Nanobody variants against a bacterial glucose 1-dehydrogenase

Target, glucose 1-dehydrogenase: MSEESHRVRFAGKHVLITGGARGIGLEIASQFAREKAIISLFDTHRQNLAAAAEKIAATGIKVYTYQVDVSNRQQVLEAVERVEATAPIDVLINNAGIGRETPFLEITEKEWKEILDVNLTGMFYVAQAVCRYMYSRKKGVVVNMGSKNGLDGEYGYAHYNASKGGVIMLTKTMALEFAHIGIRVNAVCPGYIQTPMSMEIDPPEFTQQFVDKYIPLNRAGSVEEVAPAFLFLASEESSFMTGQILILDGGQLAGQKPGNELLKK

Starting nanobody: QLQLVESGGGLVQAGGSMRLSCAASRNIINLAVGWHRQAPGKQRELVAKIFHEIIYYADSVKGRFTISRDNTKNTVYLQMNSLKVEDTAVYYCAAHNPEFLNEYWGQGTQVTVSS

Backbone model:
């Protein structure tokens, strides 16, 4: 069996990315576009969508953008119908999400609902709408954006962690229901990922103390390191993976971390 | 919504001391809280930041300023000793989680160091 080039794994494939206008979602979309996928993006910010489309267009791939709030079921249904009318969706990247730190006793009902409505309910709305088409064709792949916080607790993240724990269980249940027709469903769970904007907020000396304490690889991950996991799970290279979680956390959740004296810092 | 209110500013002679307070409207134990300052005609600069046991100081204030917090009062302090005229600025408190980009800013408090 010969080893194939992986540079063009998605030529002629149509990929829908939610939350695709910036950050990890935009990098995922960009890497799929470099592998010749047709790209459709959902996001709430029209200007960010226009900028994302311009960036991806530099790769020579046509990108379609849709202003969609994933927590609004009617918007999702109408947008998915339009996306499918362009071309059948082969890959769904369910990436839209929001985060906020609030101590448990201070979480308001409004804040609780806001987080769950985007991170979990919105993922369900998009997945259900898309999977009706995929199911009728018996063809498709779904990759859900989880988090290390769907697997481990963290002070101030009760709503966020509940939503991301729900994503993991949603992934497993969808995988079981769709396996018989060859549709695979998996999740990626990133750890601490730094963006250009986050680097502007924290000086390098502050960040180094944080990563030295919490991350065995002694650095944050990058958006460029997260995106390949999505491409792998969307590709035929992962054909025997469904219902699984791919954790990208620099070792943060691997087990009991040694004390600071073992890190020789 | 998190609100931050600075206090403790005013006029002080060079060589003197002053303590600034940043009172938060709710628990901030899992937020990074920083003091920034902006002198007239200059860009805002980070002076000190605290997150759990992690502390940062700008080179211009090391050894003179101390950041600390009292989680029972939801308050972060900046103790400023050996003040210099160049420490004259509006001092702002800001908070964020290192893993998210949600920043919260106070209104600022004026510190004036006279020679």

The site has two sides. On one, the binder's CDR1 lies against target loop residues Glu101, Pro103 and Tyr155. On the other, CDR2 covers a target helix bearing Phe206, Gln209 and Phe210. CDR3 spans the two, reaching target Lys148, Tyr157, Tyr192 and Ile201. Numbering is sequential along each chain and follows no antibody scheme.

All structures and outcomes here are computed, with no laboratory measurement. Each candidate is built on the best design so far, called the template, and compared with it.

The first candidate is Asn97Ser, in CDR3, where the asparagine rests against target Tyr157 and hydrogen bonds to it. Predicted binding is enhanced, and this becomes the template. Serine keeps the hydrogen bond without the packing, while binder Asn27 loses a backbone bond to target Glu106. A smaller polar group may simply fit more easily here.

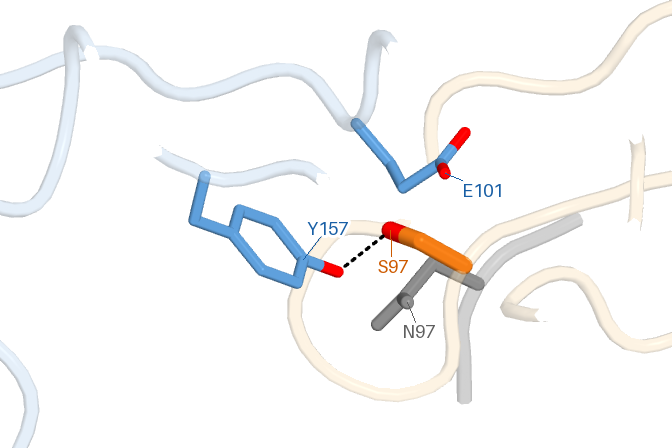
Asn97Ser beside target Glu101 and Tyr157, with the old side chain gray, the new one orange and target residues blue. Here and below, any dashes link polar atoms that lie close in one sampled model; a bond that most other predictions lack is treated as absent in the text.

Leu31Ser replaces a CDR1 leucine that leans on target Glu101. The modelled effect on binding is negative. Serine hydrogen bonds to Glu101, and binder Arg26 and Asn27 gain contacts, but these apparently do not make up for the leucine's packing.

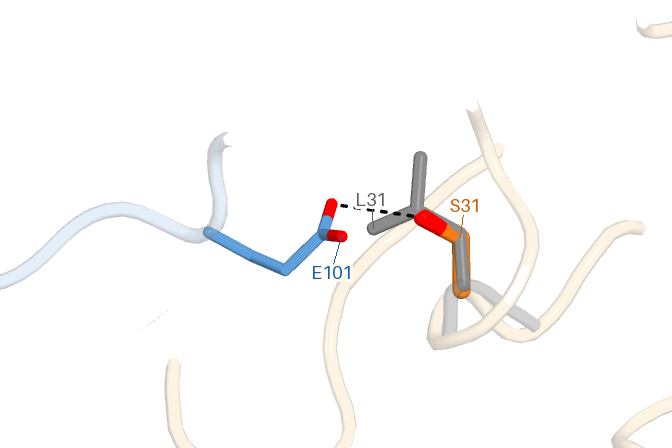
Leu31Ser beside target Glu101.

Arg26His/Asn30Phe alters two CDR1 residues. The arginine forms a salt bridge and a backbone hydrogen bond with target Glu101, and the asparagine bonds to target Glu154 and the backbone of Tyr155. This variant is predicted to bind worse. Histidine still touches target Pro103 and Glu106, and phenylalanine spreads over Glu101, Thr102, Pro103 and Tyr155, but those polar links are gone. Either change could be responsible.

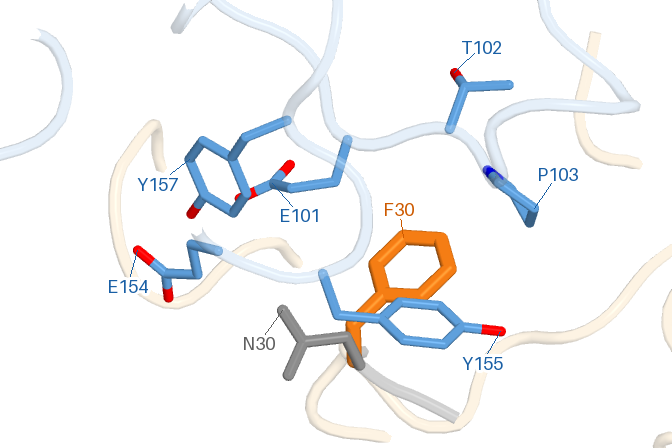
Asn30Phe among target Glu101, Pro103, Glu154 and Tyr155.

Arg26Lys/Glu99Asp keeps both charges but shortens the side chains that form salt bridges with target Glu101 and Lys148, respectively. With this pair, the binder is expected to bind far less tightly. The complex cannot be modelled reliably, so the new contacts are unknown. Reach and geometry may matter as well as charge at one or both positions.

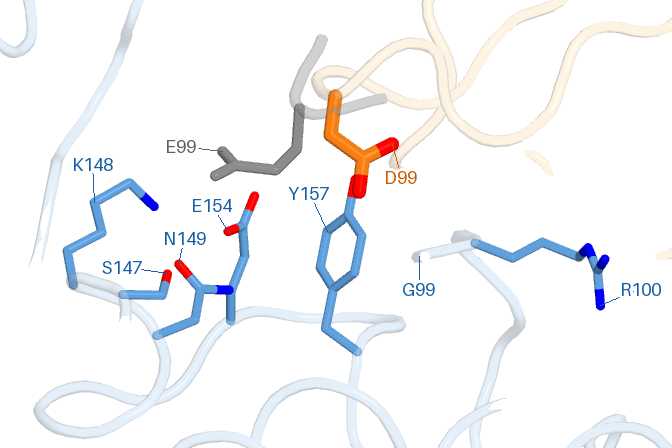
Glu99Asp laid onto the template's pose, near target Lys148, Glu154 and Tyr157.

Next is Leu101Phe, at a CDR3 position that sits against target Met197, Ser198 and Ile201. The prediction is an equivalent binder, so the template keeps leucine. The ring gives up Met197 and reaches target Tyr192 and Asp202, seemingly an even trade.

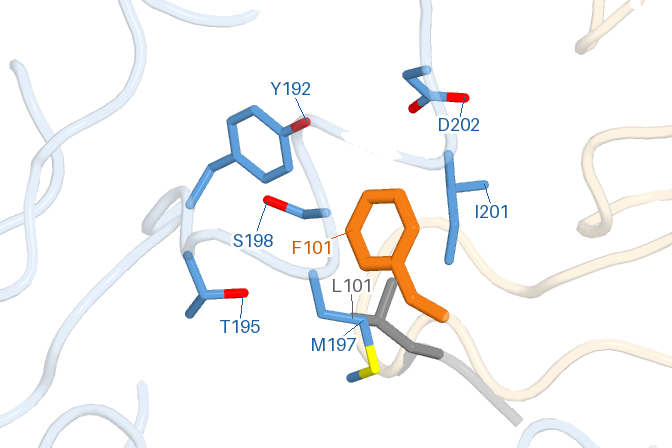
Leu101Phe among target Tyr192, Met197, Ser198, Ile201 and Asp202.

Pro98Ile replaces a CDR3 proline that only grazes target Tyr192. The computed verdict is a gain, and the change is carried forward. Isoleucine nestles against target Tyr192, Phe206 and Phe210, although binder Ala32 and Glu103 lose contacts. A branched hydrocarbon probably fills this aromatic patch better, and removing proline may also relax the loop.

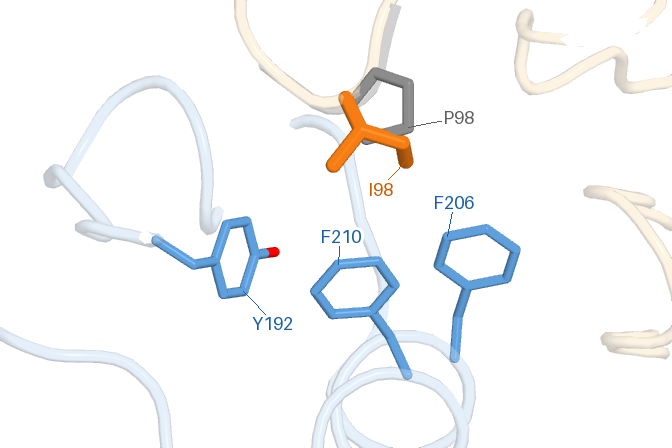
Pro98Ile with target Tyr192, Phe206 and Phe210.

Asn27Ile/Asn30Trp removes two CDR1 amides that hydrogen bond to target Tyr155, the second also to Glu154. Predicted binding is diminished. Isoleucine makes only marginal contact, and tryptophan lies on Tyr155 without the hydrogen bonds. Binder Arg26 gains a salt bridge and Lys62 loses one. The result fits a preference for polar bonding at position 30, though neither change is isolated.

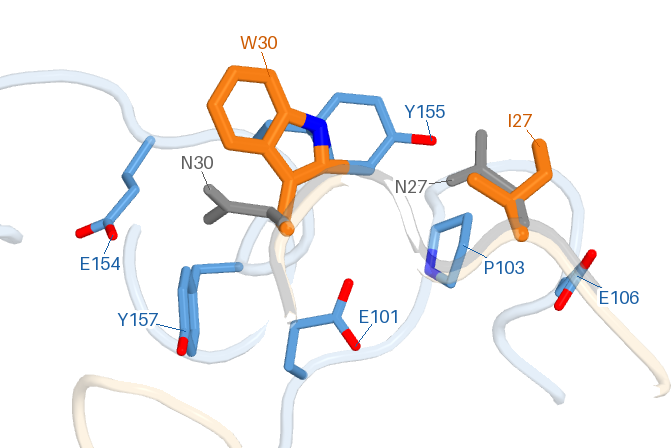
Asn27Ile/Asn30Trp near target Pro103, Glu106, Glu154 and Tyr155.

Phe51Tyr/Glu103Gln changes a CDR2 ring lying on target Phe206 and Phe210, and a CDR3 glutamate that just brushes target Ile201. The effect on modelled binding is positive, and both changes enter the template. Tyrosine keeps the same aromatic partners, while glutamine settles onto Ile201. Removing a charge beside a hydrophobic residue may help, but its share cannot be separated from the tyrosine's.

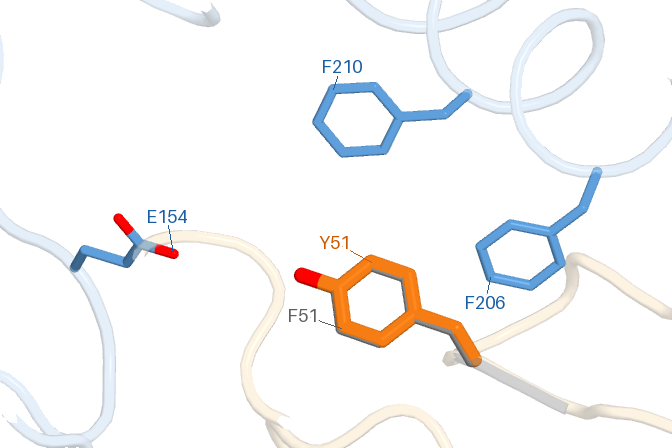
Phe51Tyr with target Glu154, Phe206 and Phe210.

Phe100Pro takes away a CDR3 ring lodged among target Gly99, Arg100, Tyr157 and Tyr160. The candidate is predicted to bind worse. Proline touches target Ser198 and Ile201 instead, and binder Ile98 comes off target Tyr192. The likely cost is a vacated aromatic site together with a reshaped loop.

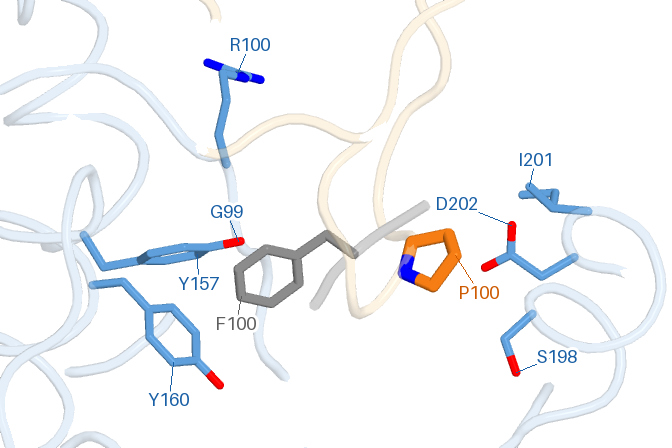
Phe100Pro with target Gly99, Arg100, Tyr157, Tyr160, Ser198 and Ile201.

Asn27Asp/Leu31Pro changes the asparagine touching target Pro103 and Tyr155 and the leucine on target Glu101. The binder is expected to hold less tightly. Both new residues keep their predecessors' contacts, but binder Arg26 loses its salt bridge to Glu101, and Asn30 switches a hydrogen bond from target Glu154 to Glu101. Proline may distort CDR1, or the added negative charge may suit this acidic surface poorly.

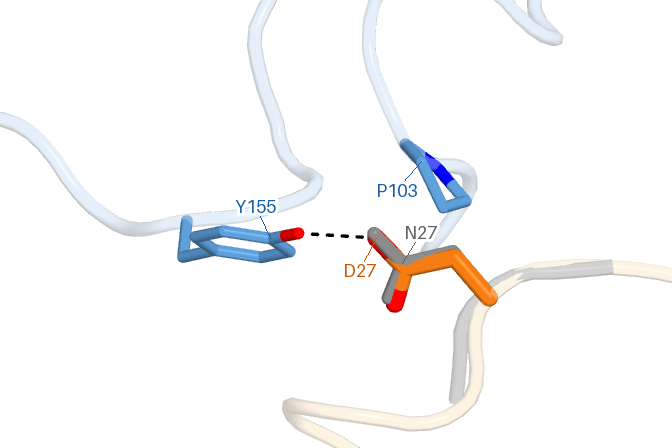
Asn27Asp beside target Pro103 and Tyr155.

Ile54Thr/Leu101Val trims two hydrophobic residues, the first on target Phe206, Gln209 and Phe210, the second on Met197, Ser198 and Ile201. The prediction is an impaired binder. Valine retains the leucine's partners, but threonine no longer reaches Phe210, and binder Ile98 and Glu53 lose packing against target Phe206 and Lys213. Thinner cover of that helix is a plausible cause, although valine may contribute.

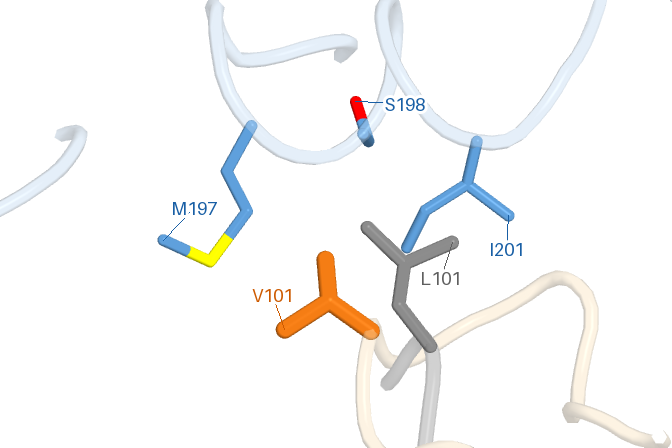
Leu101Val with target Met197, Ser198 and Ile201.

Ser97Thr/Glu99Leu changes a serine now only lightly touching target Glu101 and Tyr157, and the glutamate paired with target Lys148. The computed verdict is a large loss. Threonine presses on Glu101, and leucine lies against target Tyr157 and Tyr160, with no salt bridge. The missing charge pair could explain this, as could crowding at position 97.

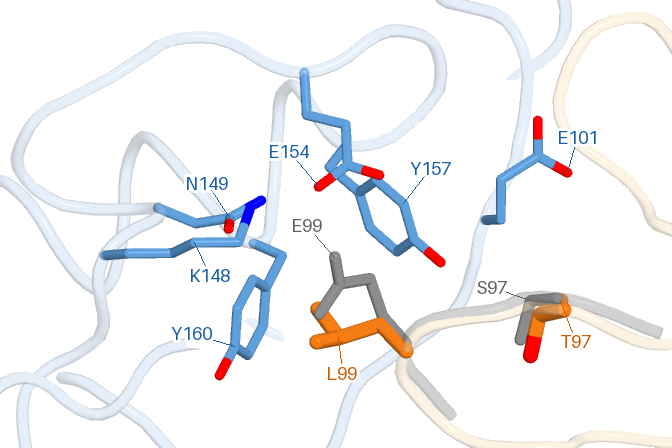
Ser97Thr/Glu99Leu among target Glu101, Lys148, Tyr157 and Tyr160.

Leu31Tyr/Ser97Thr enlarges the leucine resting on target Glu101 and the serine that skims Glu101 and Tyr157. Predicted binding is greatly diminished. Tyrosine hydrogen bonds to Glu101 and threonine to Tyr157, while binder Arg26 leaves target Pro103 and Asn30 loses its bond to target Glu154. Both new residues bear on Glu101 and may crowd it. Threonine now features in two large losses, but has not been examined alone.

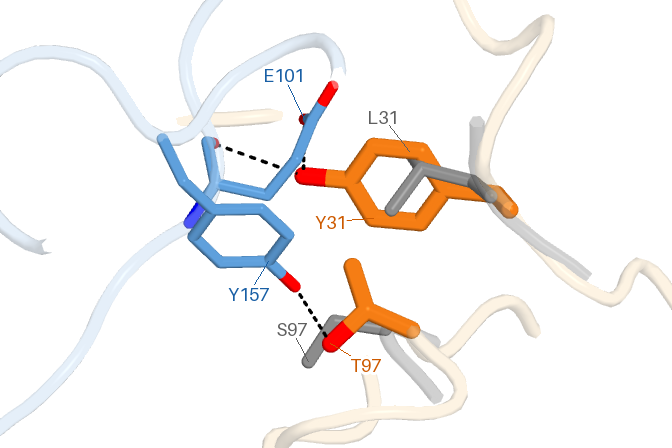
Leu31Tyr/Ser97Thr beside target Glu101 and Tyr157.

Asn27Met/Phe100Gln replaces the amide bonded to target Tyr155 and the ring against target Gly99, Arg100, Tyr157 and Tyr160. The modelled effect on binding is negative. Methionine touches target Pro103, and its backbone bonds to Glu106. Glutamine bonds to the Gly99 backbone but gives up Arg100 and Tyr160. As with proline, the missing ring is a likely cause.

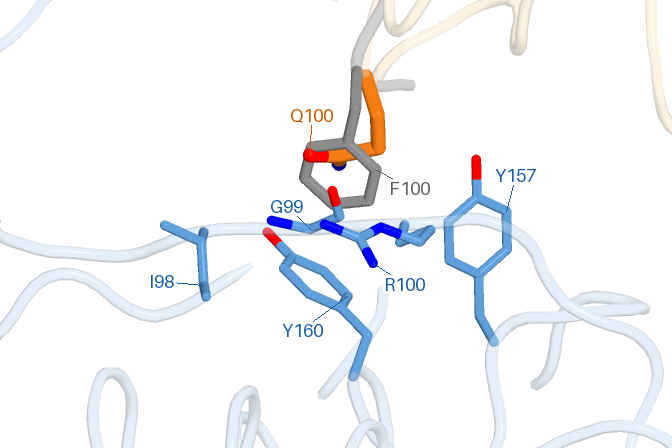
Phe100Gln among target Gly99, Arg100, Tyr157 and Tyr160.

Asn27Arg changes only the asparagine that touches target Pro103 and hydrogen bonds to Tyr155. The binder is expected to bind about as tightly, and the template stays. Arginine scarcely contacts either residue, which suggests that this hydrogen bond is dispensable and that the earlier pairs involving position 27 may have suffered mainly from their other change.

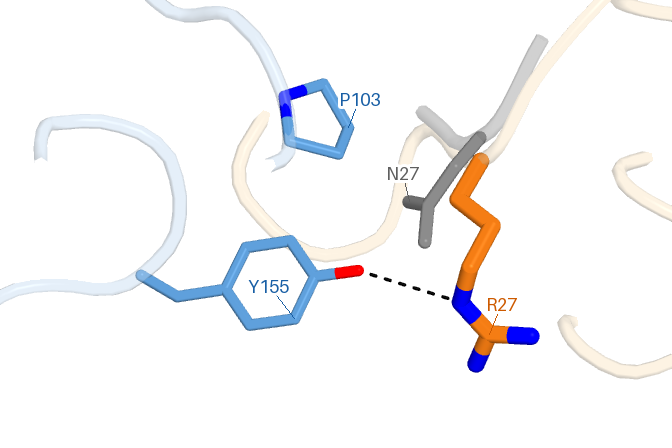
Asn27Arg beside target Pro103 and Tyr155.

The best design carries Phe51Tyr/Asn97Ser/Pro98Ile/Glu103Gln. Its interface is modelled with confidence, and it is predicted to bind far better than the start.

Final nanobody: QLQLVESGGGLVQAGGSMRLSCAASRNIINLAVGWHRQAPGKQRELVAKIYHEIIYYADSVKGRFTISRDNTKNTVYLQMNSLKVEDTAVYYCAAHSIEFLNQYWGQGTQVTVSS

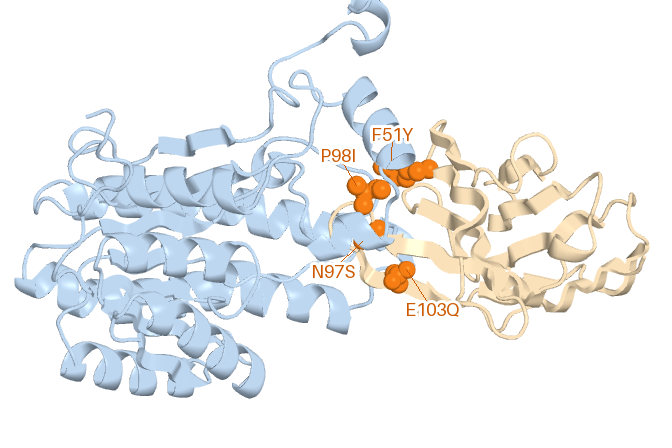
The final complex, with the target pale blue, the binder pale orange and the side chains changed from the start as orange spheres.

The predictions favor a binder that covers target Tyr192, Phe206 and Phe210 with hydrophobic side chains: isoleucine at binder positions 98 and 54, and an aromatic ring at 51, where tyrosine is favored jointly with a neutral Gln103. In CDR3 they also favor a small serine at 97, glutamate at 99 to reach target Lys148, and phenylalanine at 100 against target Tyr157 and Tyr160. In CDR1 they favor Arg26 and Leu31 on target Glu101, with Asn30 bonding to target Glu154 and Tyr155. Binder position 27 tolerates arginine, and 101 takes leucine or phenylalanine.

Serine at 31 and proline at 100 are disfavored on their own. Paired changes argue, less certainly, against aromatics at 30, threonine at 54 or 97, proline or tyrosine at 31, and replacing Arg26 or Glu99, even with the same charge.